Variants of a minibinder against a FAS1-like dehydratase domain

The target is a FAS1-like dehydratase domain-containing protein from Actinomycetes.

Target sequence: MTTLEEVVTRARTLIGRWEAEDCGVLTVKEFCRYAAAVGDDAYVARARAREAAGEPVEAPPLFLAAMMSWEDGPGEDALRPDGLAARESPCTQGLPVRQVHGGQSVRLGRIPVAGARITASRAVVSADRKGGRSGAFVLLGVTTRFTSEDGRELMAVDETIVVLDGETAPREAAA

Starting binder sequence: MSMQEKYRRLGRMARAIMEEAQRTGELTVGVFAFLNKVLIGLRDALKEYPDDPELRENIEALQRFVKKRIQ

This is the structural model for those sequences.
Amino acid sequence: MTTLEEVVTRARTLIGRWEAEDCGVLTVKEFCRYAAAVGDDAYVARARAREAAGEPVEAPPLFLAAMMSWEDGPGEDALRPDGLAARESPCTQGLPVRQVHGGQSVRLGRIPVAGARITASRAVVSADRKGGRSGAFVLLGVTTRFTSEDGRELMAVDETIVVLDGETAPREAAA
Amino acid sequence: MSMQEKYRRLGRMARAIMEEAQRTGELTVGVFAFLNKVLIGLRDALKEYPDDPELRENIEALQRFVKKRIQ
């Protein structure tokens, strides 16, 4: 079994298996910390005024995209030159492969409000082995959905990841 | 390596990633999230090292980039 055949085999056992993560309860403090960091002082002023008035506070633009599950993060030395974490998925763990981003789309849903409890759910939704001019590769489809406790969709991200055999496209091992 | 130098290196790495995104015109949600989290972290670091011009410059560059994306 080739390396890429192993990736497809693993991915196919995972298709439709959603992995949920509790992202906790969103707070005005987090909204304002992000907005201040990106220089949106107008948002911060509005959010604080609404909070003081006891009114609902909506998240700043692109808040969930900016705060997507980025765990504690790998150390600086573990980051790749393109800024992607070196962390491997179950589909590729321990295999000599290289992964590159193949495309992404974002669907925006309801704007979250402070106090909402958020769940991030992620699954492999497709895996296809392909042939190209430079040899075989695998296209993985991965979907991440952010939902509130009441089941409403707040955001979804569909990604295509291109998995290449590491022997044909060396990277970190070339040190 | 000191924590201050680690933050400087993180800022340089984030700027390199930002510049690549500018060159290609491609910005993924994952890269966007990474840059925003680094920006938050560098602002916290600047509170401990307020006279560090490199941290300040990196923060300003990342902030300008992210702000344009939002607007």
């Amino acid at each position: 079994m080739t390396t890429l055949e192993e990736v497809v085999t693993r991915a196919r056992t995972l298709i439709g298996r959603w992995e949920a993560e509790d992202c906790g309860v969103l707070t005005v403090k987090e909204f304002c910390r992000y907005a201040a960091a990106v220089g949106d002082d107008a948002y911060v002023a509005r959010a604080r005024a609404r909070e003081a008035a006891g009114e609902p506070v909506e998240a700043p633009p692109l808040f969930l995209a900016a705060m997507m599950s980025w765990e504690d993060g790998p150390g600086e030395d573990a980051l790749r030159p393109d800024g992607l974490a070196a962390r491997e998925s179950p589909c590729t763990q321990g295999l000599p492969v290289r992964q590159v981003h193949g495309g992404q789309s974002v669907r925006l849903g309801r704007i979250p409000v402070a106090g909402a409890r958020i769940t991030a759910s992620r699954a492999v939704v497709s895996a296809d082995r392909k042939g190209g001019r430079s040899g075989a590769f695998v296209l993985l489809g991965v979907t991440t959905r952010f939902t509130s406790e009441d089941g409403r969709e707040l955001m979804a991200v569909d990604e295509t990841i291109v998995v290449l055999d590491g022997e044909t496209a060396p990277r970190e091992a070339a040190a | 390596m000191s924590m201050q130098e680690k933050y400087r290196r993180l800022g340089r790495m984030a700027r390199a990633i930002m510049e690549e995104a500018q060159r290609t015109g491609e910005l993924t949600v994952g890269v966007f999230a990474f840059l925003n989290k680094v920006l938050i972290g560098l602002r916290d670091a600047l509170k401990e090292y307020p006279d560090d011009p490199e941290l300040r410059e990196n923060i300003e560059a990342l902030q300008r980039f992210v702000k344009k994306r939002i607007q």

All structures and outcomes here are computed predictions, plausible but unverified by measurement.

1. Q: Would the A33Y mutant bind the target more weakly or more strongly than the starting binder, our initial baseline?

A: More weakly, by prediction. Binder A33, on helix 2, rests against target A66, whereas the tyrosine mutant finds no reliable binding position. The large ring probably needs more room than this spot offers, so alanine stays.

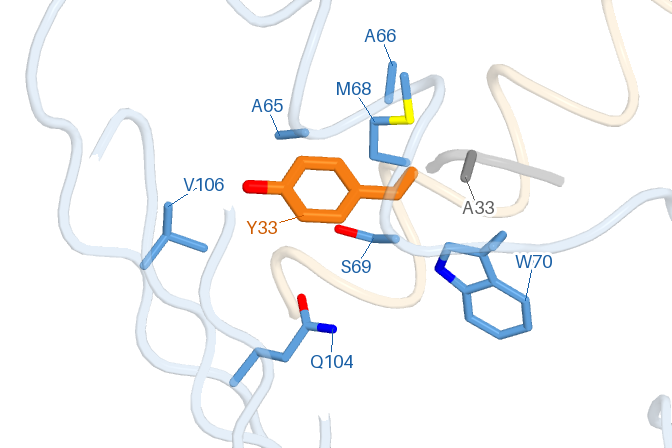
A33Y near target A65, A66 and W70, with the old side chain gray, the new one orange and target residues blue. Here and below, any dashes link polar atoms that lie close in one sampled model; the text counts only contacts that most of the models share.

2. Q: Would K37L strengthen the binder's grip on the target?

A: No, it is predicted to weaken it. Binder K37, on helix 2, lies against target M67 and W70, and with leucine the complex becomes uncertain. Lysine's flexible stem and charged tip may suit this surface better than a branched hydrocarbon does. The change is dropped.

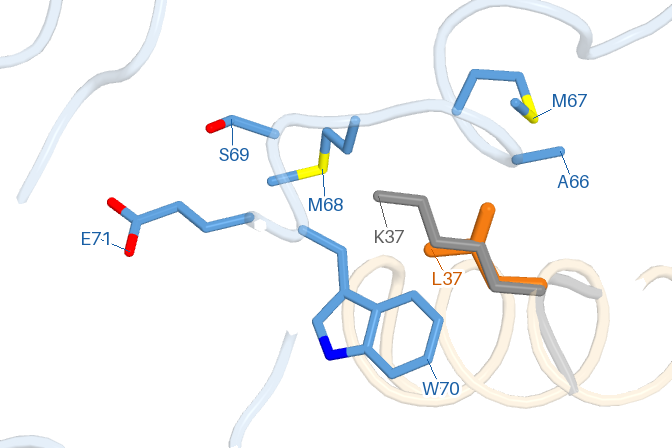
K37L laid onto the baseline's pose, near target M67, W70 and E71.

3. Q: True or false: R69V makes the design a weaker binder.

A: False; predicted binding is stronger. Arginine and valine at this helix 3 position both only graze target L62. Elsewhere, binder T28 gains contact with target Q104, while binder R9, K37 and I70 lose packing against target E76, M67 and V38, respectively. These contacts do not explain the gain. R69V joins the baseline.

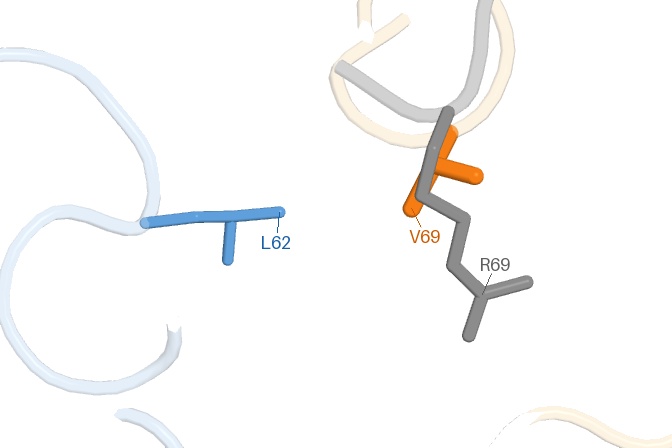
R69V beside target L62.

4. Q: What is the expected outcome of combining A33V, K67R and I70G?

A: Greatly diminished binding is expected. In the baseline, binder A33 touches target A66, and on helix 3, binder K67 and I70 touch target G39 and P61. The mutant cannot be placed with confidence. Valine may crowd position 33, and glycine removes a hydrophobic side chain while tending to loosen a helix, but no single change can be blamed. None is kept.

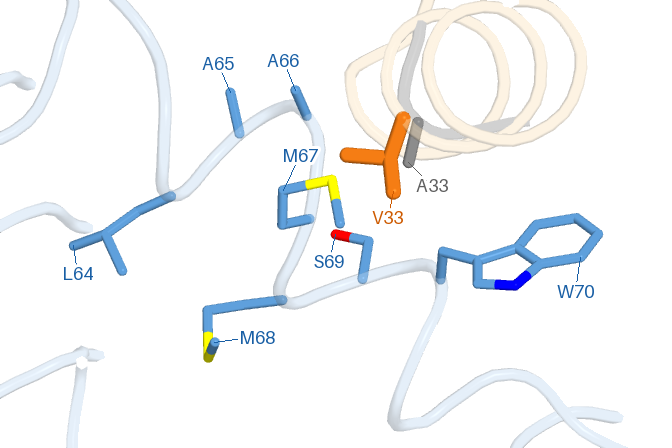
A33V laid onto the baseline's pose, near target A65, A66 and M67.

5. Q: Does F32D leave binding better or worse than in the baseline?

A: Far worse, as modelled. Binder F32, on helix 2, covers the nonpolar target residues L62, A65 and A66. With aspartate, no dependable complex emerges, probably because the ring's packing is lost and a charge is costly to bury here. Phenylalanine stays.

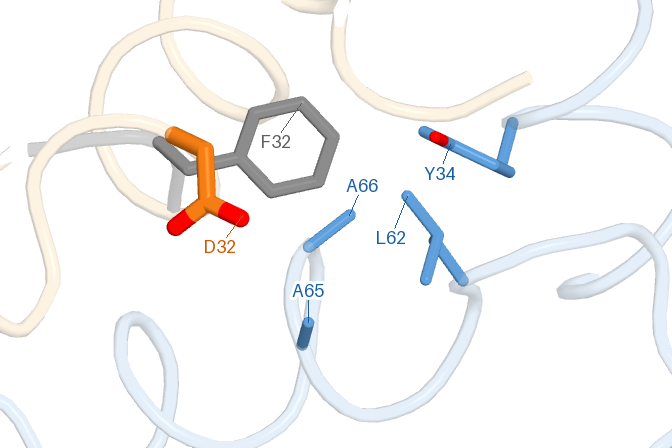
F32D laid onto the baseline's pose, among target Y34, L62, A65 and A66.

6. Q: How does binding shift, if at all, with V29G, K37Q and R43L?

A: Predicted binding shifts sharply downward. All are on helix 2. Binder V29 nestles against target A65, Q104 and V157 and makes a backbone hydrogen bond to that glutamine, while binder K37 meets target W70 and binder R43 meets target A37. The mutant has no clear docking position. Losing the valine side chain is a plausible cause, though the other changes may contribute. The baseline stands.

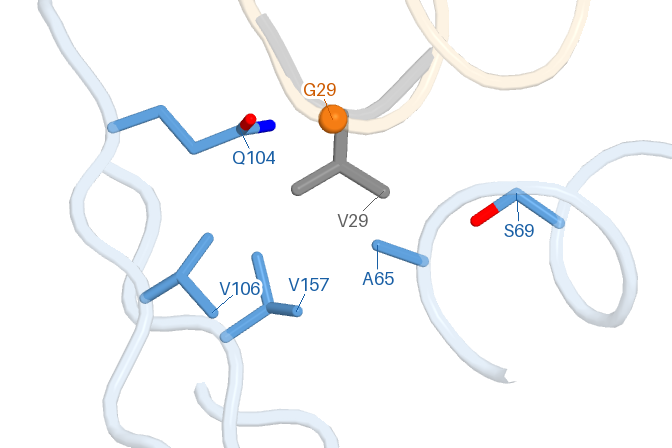
V29G laid onto the baseline's pose, near target A65, Q104 and V157.

7. Q: Would the A33T mutant bind more weakly or more strongly than the baseline?

A: Probably neither; the predictions are roughly equal. Threonine keeps alanine's contact with target A66, adds target M67, and hydrogen-bonds to the backbone of target A65 and M68. Binder I70 also regains target V38. A small side chain seems to fit where tyrosine did not, but the new bonds may only repay the cost of taking a hydroxyl out of water. Alanine is retained.

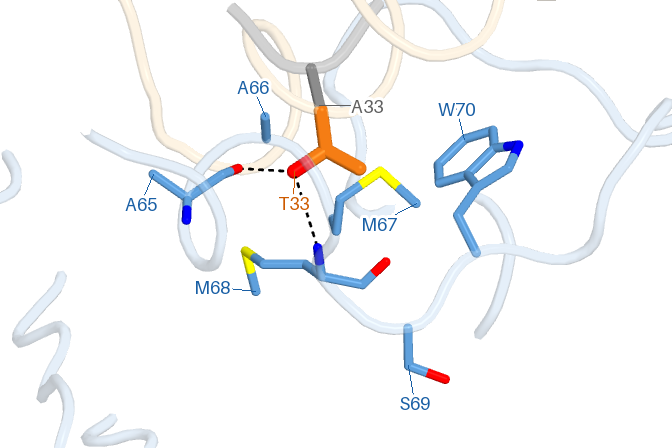
A33T beside target A65, A66, M67 and M68.

8. Q: Would I17R strengthen the binder's grip?

A: Yes, the predicted grip is far stronger. In the baseline, binder I17 on helix 1 has no lasting contact with the target. Arginine hydrogen-bonds to the backbone of target R80, suggesting that a long side chain with a polar tip suits this site. Binder Q63 also gains target G39, and binder K67 and I70 gain target V38, although binder T28 leaves target Q104. I17R is carried forward.

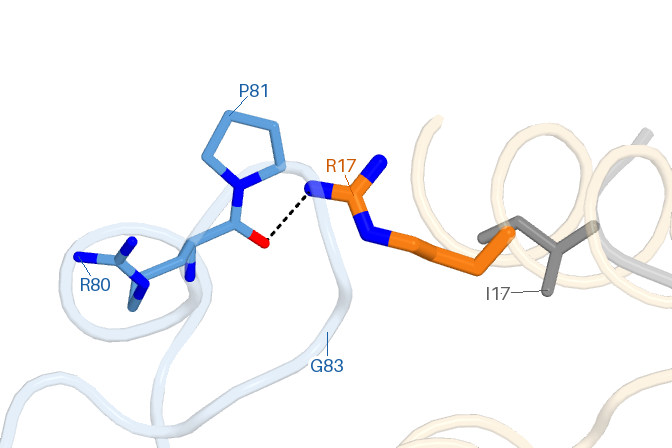
I17R near target R80, P81 and G83.

9. Q: True or false: L39F makes the design a weaker binder.

A: True; it is predicted to be much weaker. Binder L39, on helix 2, fits against A37 and V38 of a target helix. With phenylalanine, the binding arrangement is uncertain. Both side chains are hydrophobic, so the ring's size and rigid shape are the likely trouble. Leucine stays.

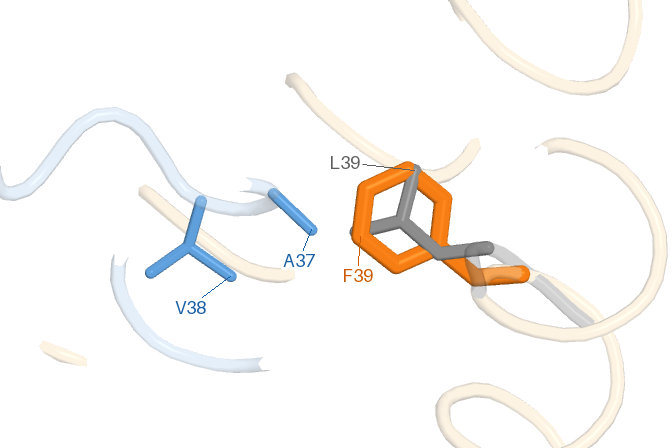
L39F beside target A37 and V38.

10. Q: What is the expected outcome of F32Y?

A: Diminished binding is expected. Tyrosine preserves the ring's contacts with target L62, A65 and A66 and adds a hydrogen bond to target Y34. Binder T28 gains target Q104, and binder Q63 loses target G39. As with aspartate, polarity seems unwelcome here: burying the hydroxyl may cost more than its bond returns. The change is dropped.

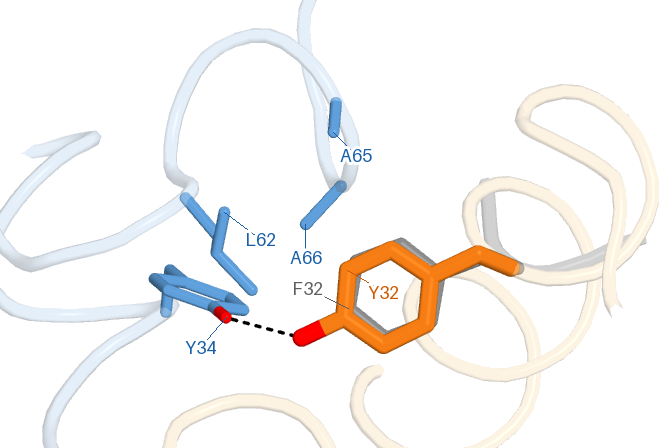
F32Y among target Y34, L62, A65 and A66.

11. Q: Does F34L leave binding better or worse than in the baseline?

A: Worse, by prediction. Binder F34, on helix 2, reaches target L79, whereas leucine makes no consistent contact, presumably because it is shorter. Binder V29 picks up target W70 and binder I40 picks up target A37, while binder Q63 loses target G39. The additions apparently fail to compensate, and phenylalanine stays.

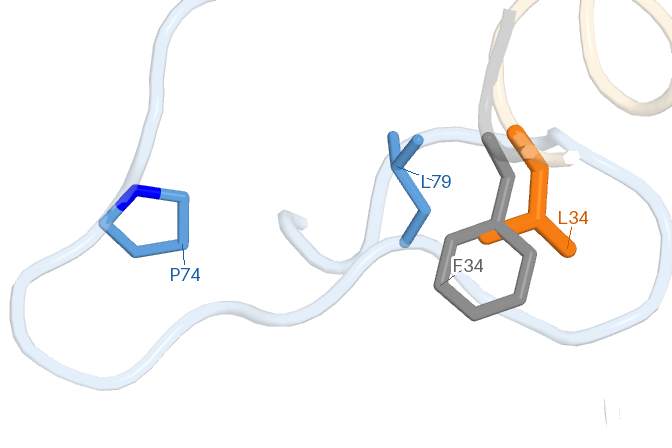
F34L near target P74 and L79.

12. Q: How does binding shift, if at all, with R9V, F32Y and A33L?

A: Computed binding falls steeply. In the baseline, binder R9 on helix 1 forms a salt bridge with target E76, binder F32 covers its nonpolar patch, and binder A33 just brushes target A65 and A66. The mutant yields no trustworthy complex. F32Y is unfavorable alone; losing the charge and crowding position 33 may add to the harm, in unknown shares. None is kept.

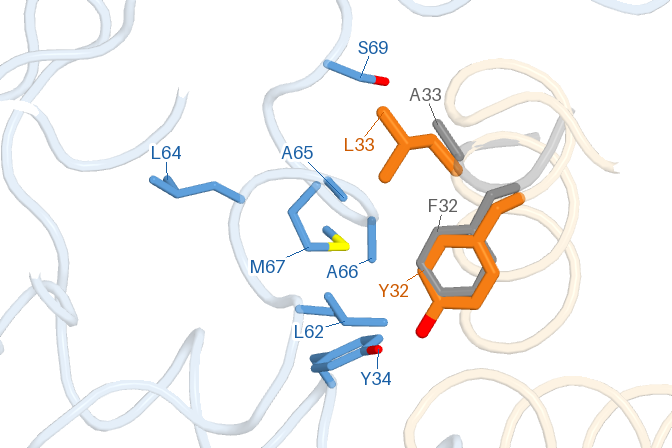
A33L and F32Y laid onto the baseline's pose, near target Y34, L62, A65 and A66.

13. Q: Would a mutant with V29L, N36M and Q63T bind more weakly or more strongly than the baseline?

A: Probably neither; modelled binding is about equal. Binder L29 keeps the packing and backbone bond with target Q104, trading target A65 for M68, V106 and V157. Binder M36 adds target V38 to asparagine's partners, target Y34 and A66. On helix 3, binder T63 keeps target V38 but loses target G39 and the bond to target A37's backbone, which binder R43 now engages. Binder R9 loses its salt bridge, and binder F34 and L39 lose packing. Gains and losses may cancel, and the baseline stands.

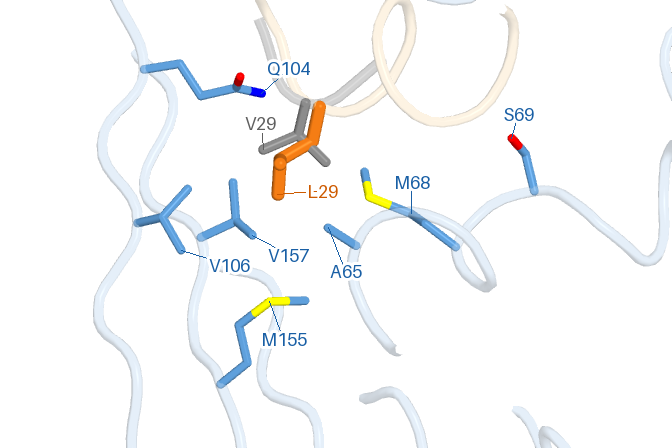
V29L near target M68, Q104, V106 and V157.

14. Q: Would I70F strengthen the binder's grip?

A: No, the predicted grip is far weaker. Binder I70 sits against target V38 and P61, and phenylalanine extends this to target Y34 and L62. However, binder L39 loses target V38 and binder Q63 loses target G39. The ring may wedge its neighbors away even as it touches more of the target itself. Isoleucine stays.

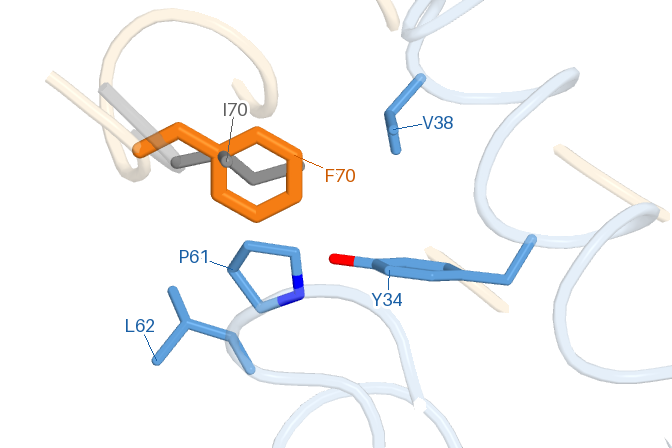
I70F among target Y34, V38, P61 and L62.

15. Q: True or false: R8Q, N36V and P53R together make the design a weaker binder.

A: False; it is predicted to be stronger. Binder positions 8, on helix 1, and 53, on helix 3, make no persistent target contact before or after. On helix 2, binder V36 meets target Y34 and A66 just as asparagine does. Binder T28 gains target Q104, and binder A33 settles against target A66. A nonpolar residue plausibly suits position 36 better, but its effect is not isolated. All three changes enter the baseline.

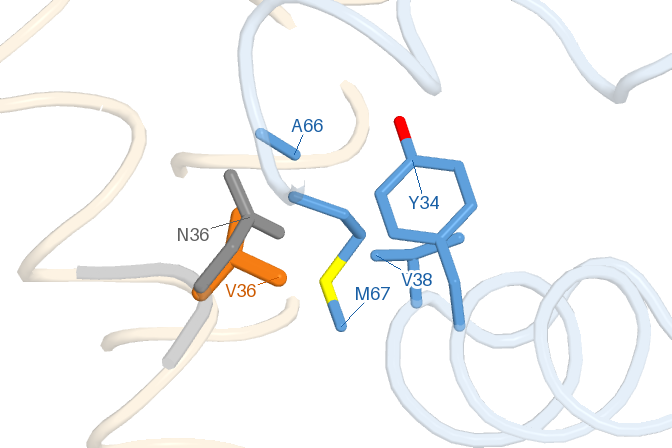
N36V near target Y34, V38, A66 and M67.

16. Q: What is the expected outcome of L10R, R17Y and L27T?

A: Essentially unchanged binding is expected. Binder position 10, on helix 1, has no stable target partner either way. Binder R17 now only skims target P81 and G83, whereas tyrosine lies along target L79, R80 and P81 and hydrogen-bonds to that leucine's backbone. In the binder's loop, position 27 loses a faint touch on target Q104, and T28 loses its packing there, perhaps offsetting the tyrosine. The baseline stands.

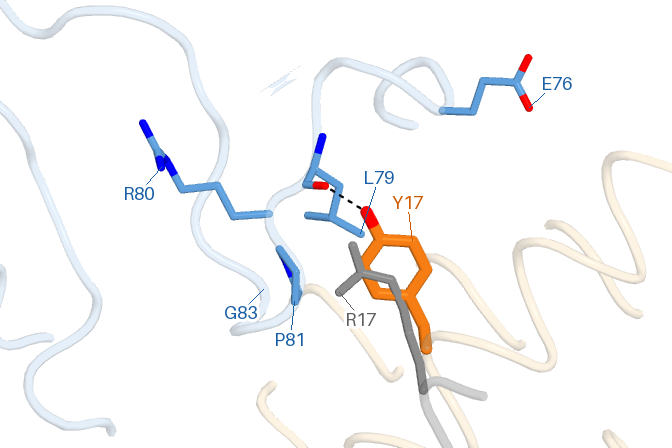
R17Y near target L79, R80, P81 and G83.

17. Q: Does K6R leave binding better or worse than in the baseline?

A: Neither; predicted binding looks about equal. Neither lysine nor arginine at this helix 1 position steadily engages the target, and the positive charge is preserved, so the interface probably feels little difference. Lysine stays.

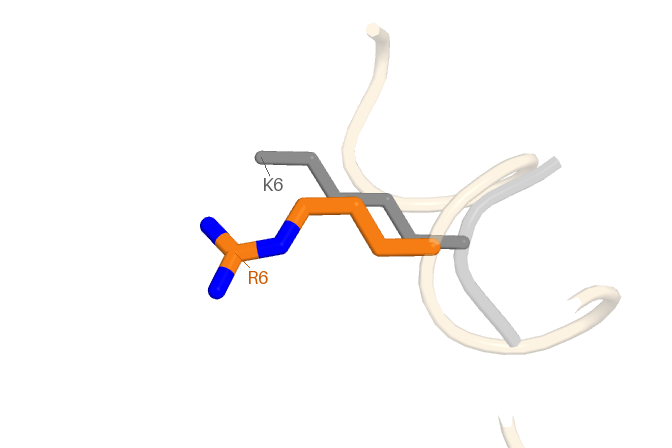
K6R, with no target residue close enough to be drawn.

The best design overall is mutant 15, which carries R8Q, I17R, N36V, P53R and R69V. It is predicted to bind far better than the starting binder, and its interface is modelled with confidence.

Final sequence: MSMQEKYQRLGRMARARMEEAQRTGELTVGVFAFLVKVLIGLRDALKEYPDDRELRENIEALQRFVKKVIQ

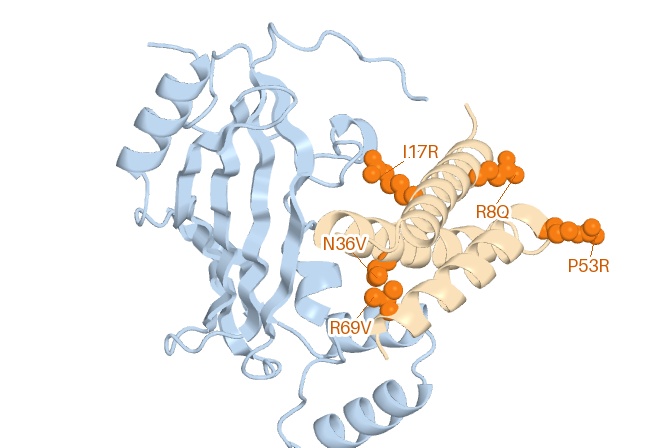
The final complex, with the target pale blue, the binder pale orange and the side chains that differ from the start as orange spheres.

For this target, the predictions favor a closely fitted, mostly nonpolar face on binder helix 2. That means an aliphatic residue at 29, with a backbone bond to target Q104; phenylalanine at 32, against target L62, A65 and A66; a small residue, alanine or threonine, at 33; and leucine at 39, against target A37 and V38. Valine at 36 may help. Binder I40 extends this face, and binder D44 pairs with target R33, though neither is varied here.

Around that core, the predictions favor isoleucine at binder position 70, beside target V38 and P61, and a long side chain with a polar tip at 17, near target R80 and P81. They also prefer valine to arginine at 69, and binder F34 and K37 to leucine, although these positions lack firm contacts in the final complex.

They disfavor aromatic rings at binder positions 33, 39 and 70, charge or a hydroxyl at 32, and possibly glycine at 29 or 70. On this surface, an added contact or hydrogen bond appears to matter less than a side chain of suitable size and polarity.